Designing a minibinder against an AA1-like domain-containing protein from Pleosporales

Target sequence: MQFSTILASTVLAFATGITAAPTPGQVTLRIFNDQSGINSEATIAADGKPNYITTIFANTAIGNAGFVGTSAQLVQFSDTTKCTLVNQNGWNWTIELDGRSKNFADLDGDVTKPIPTWIGGFTFQCSQA

Starting binder sequence: GAYRYADMSAEQNETLLLFVRKYFTYAKKGVISARVTRERLRNLEEIAREAGNEEALELAREALRYVDENQ

In silico complex, binder last:
């Protein structure tokens, strides 16, 4: 009986290694609200598919506070990562982020005071080589 | 290894400097809390150090000293 348990432990170690090896490329976005001092992160696959901000930030500090932010930052990415935040509910507004030149973006555009901006109508999508 | 900030472009280094200036301005105007300001500046300081951006690094350190001295 106990020797069978030991074999099961060996199988679990094998499964852990397999899960880590085939993980597709990932990108993590952090949204900050400088007015409230909260921030939180969401991670997506870099597969080009759109991800609603209301979905990927659900049950995070930013989501629980109503999906407002003052800036965005890529915090897990590669130098080939290319992303957009795209307004799906209102004027055509696209914010570009990438792993080489634009891994920070202002959401509020005011350098003299924070103005939290609602991004719940946006999607976030990334690709990488 | 993933590249975090080791190959940051000239444009991103300029953006880093502008963000440091933004939070230094916030500190001087008192429009956000000292704790938030310090948190953001320490993050930018770490990025500037990893990127080898001496101008942004020195400015972030100056801004942090200002926050400590005025809070």

All structures here are computed, and each effect on binding is a judgment drawn from the predicted interface, not a measurement.

Round 1 tests F19N in the binder's first helix, where F19 rests against target F104. The mutation is predicted to be very damaging. The variant has no reliable placement on the target, probably because a small polar amide cannot replace the contact between two aromatic rings.

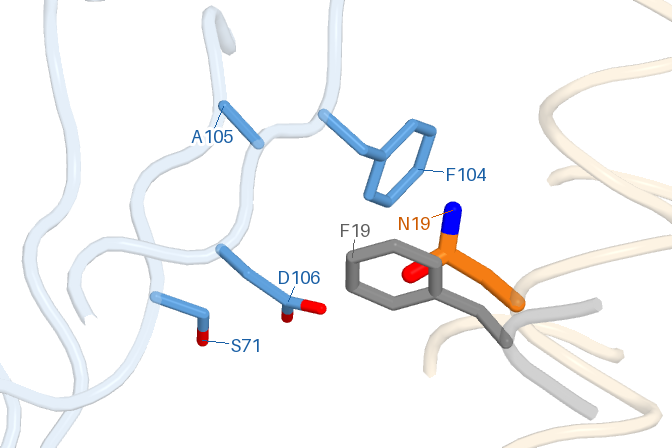
F19N near target S71, F104, A105 and D106, with the old side chain gray, the new one orange and target residues blue. Here and below, any dashes link polar atoms that lie close in one sampled model; some don't hold up in repeat predictions, and the text doesn't count them.

Round 2 makes R40G in the second helix. R40 lies against target F32, forms a salt bridge with D34 and hydrogen-bonds to S71. The modelled interaction gets much weaker, and the binder's position becomes uncertain. Glycine can supply none of these side-chain contacts and may also loosen the helix.

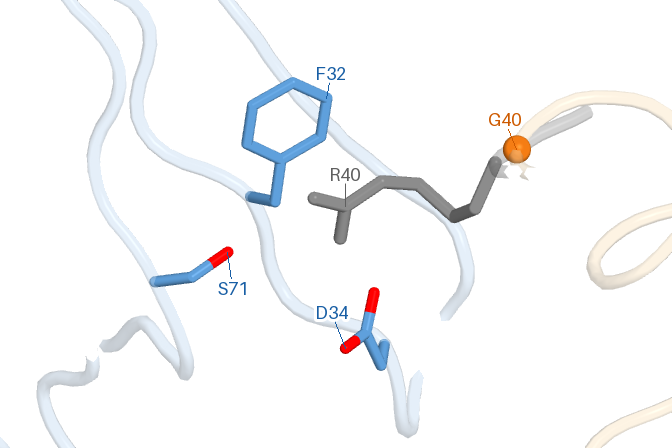
R40G, overlaid on the earlier pose, with target F32, D34 and S71.

Round 3 combines D7P and Y23L. The binder's loop residue D7 only grazes target R100, while Y23 in the first helix touches and hydrogen-bonds to target D34. The pair is predicted to be damaging, and no dependable pose emerges. Leucine lacks the hydroxyl for that bond, but proline also restricts the loop, so either could be responsible.

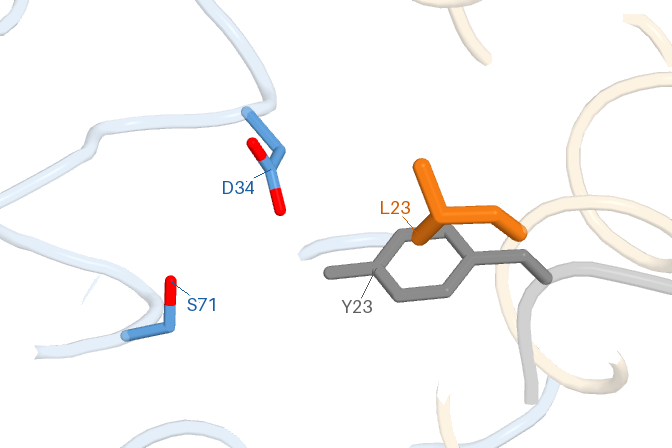
Y23L with target D34 and S71.

Round 4 pairs Y26I with V36I. Y26, in the first helix, covers the target loop from V111 to P114 and hydrogen-bonds to the backbone of D110; V36, in the second, sits against target D34 and G37. The modelled interaction weakens sharply, leaving no credible pose. Losing the broad ring or crowding the valine's site could each explain it.

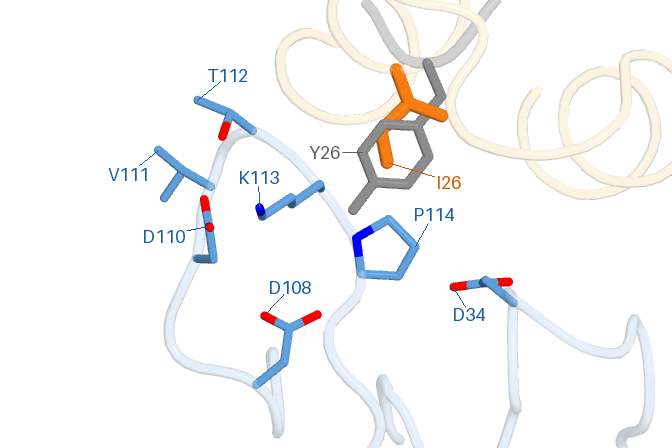
Y26I with target D110, V111, T112, K113 and P114.

Round 5 tries F19W, replacing the binder ring that meets target F104. This is predicted to be highly advantageous. W19 keeps F104 and also reaches target S71, A105 and D106. Binder Y5 gains a hydrogen bond to the target's L74 backbone, though Y26 and K29 lose some hold on the target's D110 to T112 stretch. Together with F19N, this suggests that the site rewards a large aromatic surface. The variant becomes the best design so far.

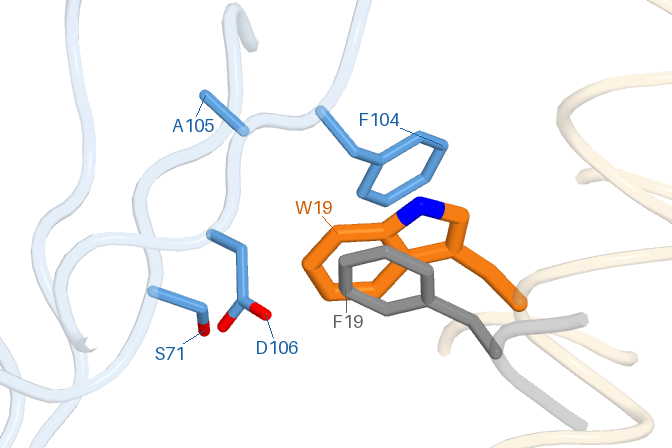
F19W with target S71, F104, A105 and D106.

Round 6 adds V36I and R40Q to the W19 design. V36 touches target D34 and G37, and R40 engages target F32, D34 and S71. The predicted damage is severe, with no settled pose. Glutamine, like glycine, cannot form the salt bridge, which points to a need for positive charge, although V36I may contribute.

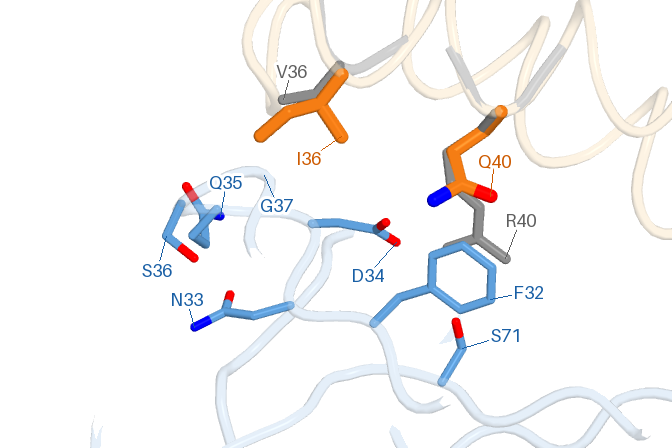
R40Q and V36I, overlaid on the earlier pose, with target F32, D34, G37 and S71.

Round 7 makes L44M, at a second-helix residue that leans on target F104. The modelled interaction gets weaker. M44 still meets F104 and binder L16 joins it, but Y5 loses target Q73, L74 and F77. The more flexible methionine may shift how the binder sits, though the contacts do not show how.

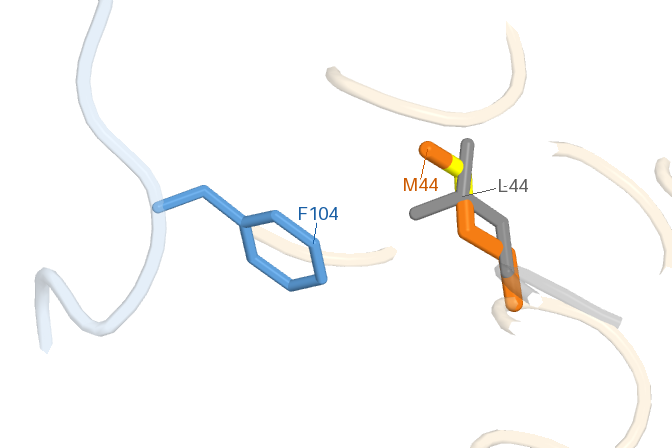
L44M with target F104.

Round 8 combines E11Q in the first helix with N43S in the second. E11 touches target S101, and N43 hydrogen-bonds to target Q73. Together they are predicted to be very damaging. Q11 retains S101, while the shorter S43 finds no steady partner. The lost bond or the lost negative charge may matter, but this round cannot separate them.

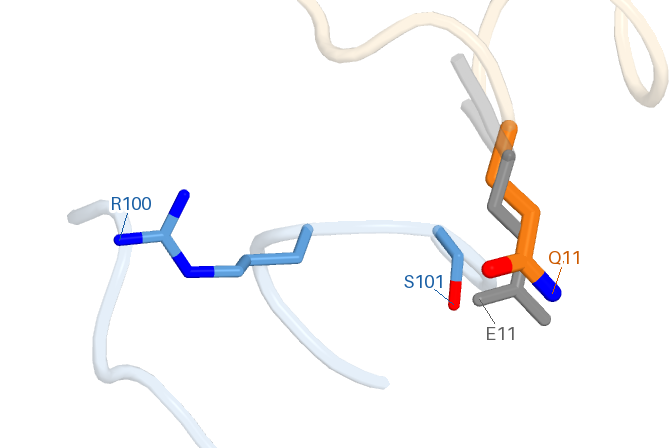
E11Q with target R100 and S101.

Round 9 tests Y26W, where the binder's tyrosine now lies on target T112, K113 and P114. The modelled interaction becomes much weaker. Yet W26 keeps those contacts, adds target D34 and V111, and hydrogen-bonds to the V111 and T112 backbones. Farther away, binder Q12 changes partners and T15 loses its bond to the target's S101 backbone. The larger ring may displace the helix, but the contacts alone do not explain the outcome.

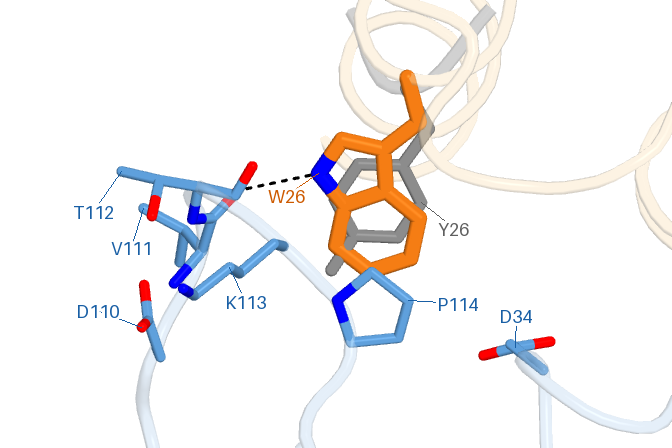
Y26W with target D34, V111, T112, K113 and P114.

Round 10 introduces Y5M in the binder's N-terminal loop. Y5 rests on target F77 and hydrogen-bonds to Q73 and the L74 backbone. The change is predicted to be damaging. M5 makes no lasting contact, and binder S9 and Q12 lose bonds to the target backbone at R100 and G99, respectively. The tyrosine probably helps anchor this loop.

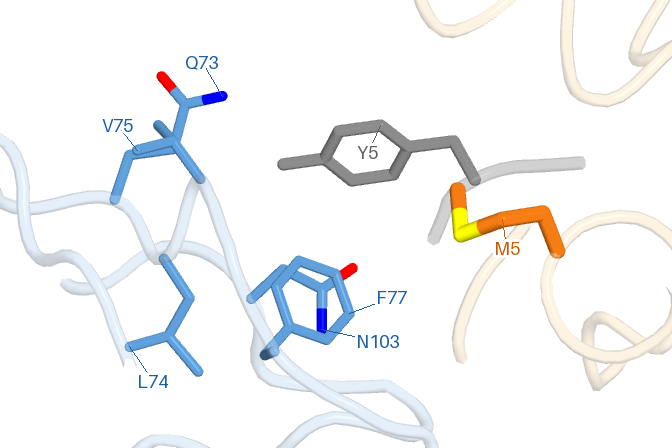
Y5M with target Q73, L74 and F77.

Round 11 brings together V31T and V36A. V31, in the loop between the binder's helices, touches target K113 and P114, while V36 meets target D34 and G37. A much weaker modelled interaction follows, without a trustworthy pose. Both mutations reduce nonpolar surface, a plausible cause that cannot be assigned to either alone.

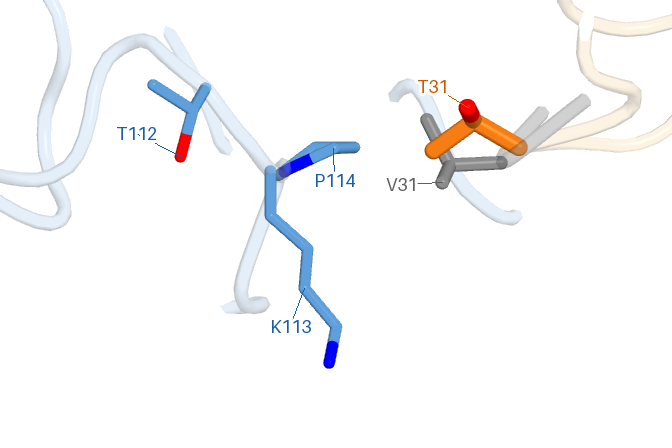
V31T with target T112, K113 and P114.

Round 12 combines Q12F and N43D. Q12, in the first helix, touches target R100, S101 and N103 and hydrogen-bonds to N103 and the G99 backbone; N43 bonds to target Q73. The modelled interaction gets stronger. F12 lies against target S101, N103 and F104, and binder M8 gains G99, R100 and N103. D43 only brushes target R30, and binder Y5 and T15 lose their hydrogen bonds to the target. Better packing may outweigh the lost bonds, although neither mutation is tested alone. Both join W19 in the best design so far.

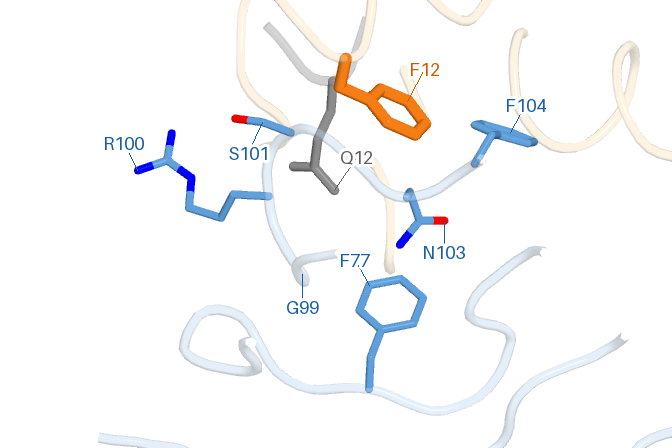
Q12F with target G99, R100, S101, N103 and F104.

Round 13 tests K22I in the first helix, where K22 forms a salt bridge with target D106. The mutation is predicted to be highly damaging, and the binder cannot be placed with confidence. Isoleucine presumably leaves the aspartate without its charged partner.

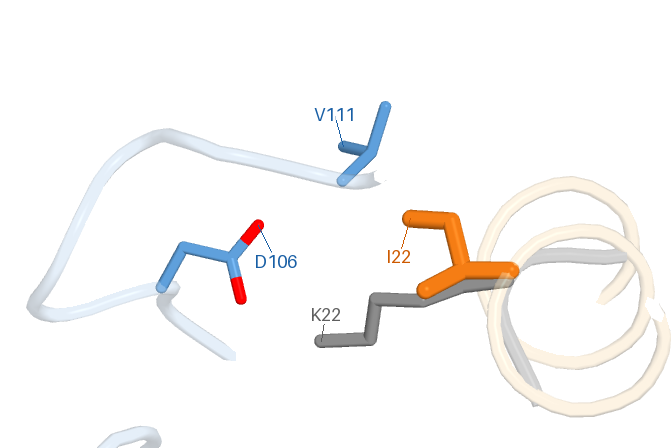
K22I, overlaid on the earlier pose, with target D106 and V111.

Round 14 makes M8L in the N-terminal loop, where M8 nestles against target F77, G99, R100 and N103. The modelled interaction weakens greatly. L8 only skims G99 and N103, binder S9 loses hydrogen bonds to target R100 and S101, and E11 loses S101, although T15 regains its bond there. Branched leucine seems to lack the reach of methionine.

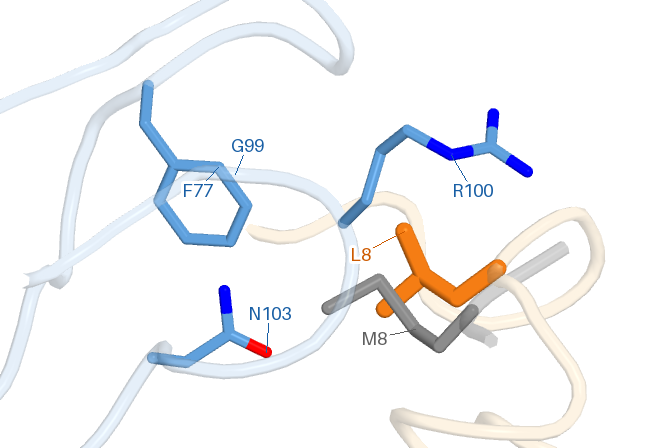
M8L with target F77, G99, R100 and N103.

Round 15 tries M8Q at the same site, again replacing the methionine that spans target F77 to N103. This is predicted to be very damaging. Q8 touches target R100 and hydrogen-bonds to the G99 backbone, but gives up F77 and N103, and binder S9 loses its bond to S101. The two substitutions suggest that the site needs both length and nonpolar character.

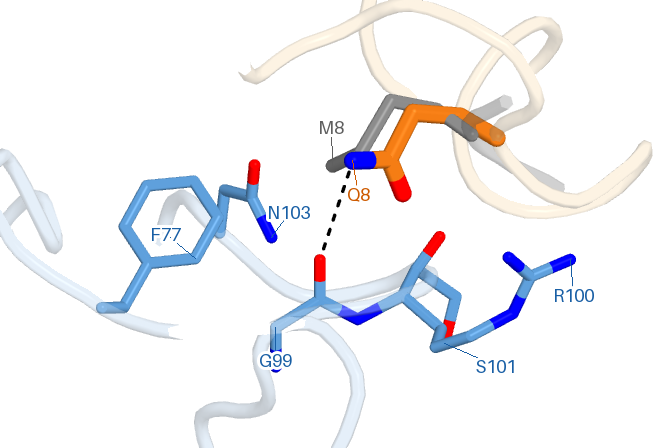
M8Q with target F77, G99, R100 and N103.

Round 16 pairs E11L with Y26W. E11 contacts target S101 and K102, and Y26 covers target T112 to P114. The modelled interaction is far weaker, and no clear pose is found. Y26W is already unfavorable alone in round 9, so this says little about E11L.

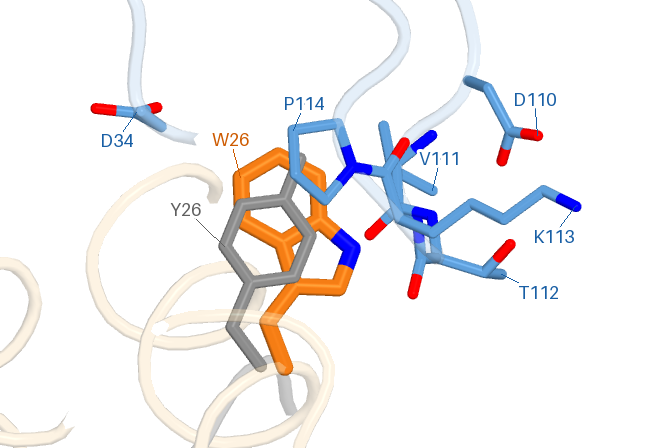
Y26W, overlaid on the earlier pose, with target T112, K113 and P114.

Round 17 tests K29R at the end of the first helix, where K29 makes only glancing contact with target T112. The mutation is predicted to be tolerated, with little change either way. R29 is just as peripheral and keeps the charge, which likely explains the result. The best design so far retains lysine.

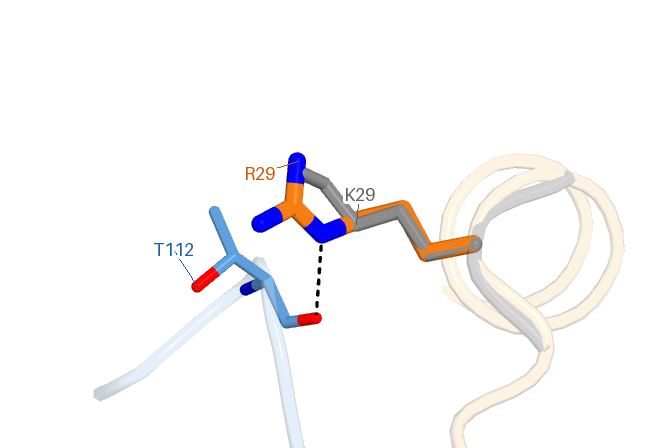
K29R with target T112.

Round 18 makes Y5K, at a binder tyrosine whose remaining partner is target F77. The predicted effect is strongly damaging. K5 has no steady contact, and binder M8 loses target G99 and N103, even though Y3 picks up Q73, L74 and N103. As with Y5M, a flexible chain appears to be a poor substitute for the ring.

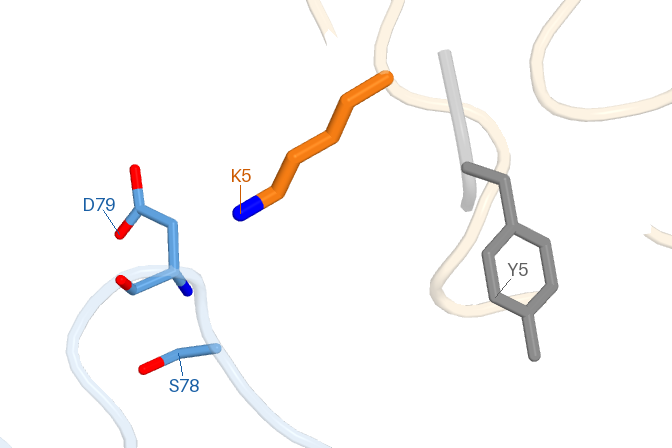
Y5K, with the old binder overlaid on the new pose, near target S78 and D79.

The best design overall carries Q12F, F19W and N43D. Its interface is modelled with confidence, and its predicted interaction is much stronger than that of the starting binder.

Final binder sequence: GAYRYADMSAEFNETLLLWVRKYFTYAKKGVISARVTRERLRDLEEIAREAGNEEALELAREALRYVDENQ

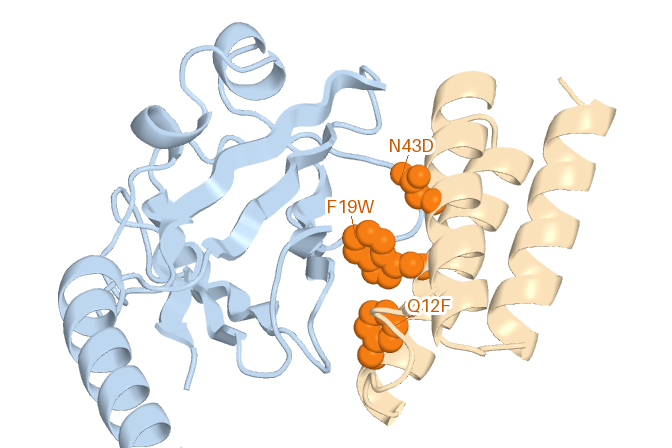
The final complex, with the target pale blue, the binder pale orange and side chains that differ from the start as orange spheres.

For this target, the predictions favor a nonpolar cluster around its F104, built from binder F12, L16, W19, L44 and I47. Tryptophan at position 19 is the clearest single gain, while F12 is supported only in combination with D43. Beside this cluster, they favor positive charges facing the target's aspartates, K22 for D106 and R40 for D34, with Y23 also bonding to D34.

At one end of the interface, the predictions favor aromatic Y5 against target F77 and long, nonpolar M8 against the G99 to N103 loop. At the other, they favor keeping Y26 and V31 near target P114, and V36 near G37, though the valines are only changed alongside other residues. Position 29 accepts lysine or arginine. The changes to avoid are removing the salt bridges, making position 8 or 19 polar, shortening position 8, swapping Y5 or L44 for a flexible chain, and enlarging position 26, where extra contacts do not bring stronger predicted binding.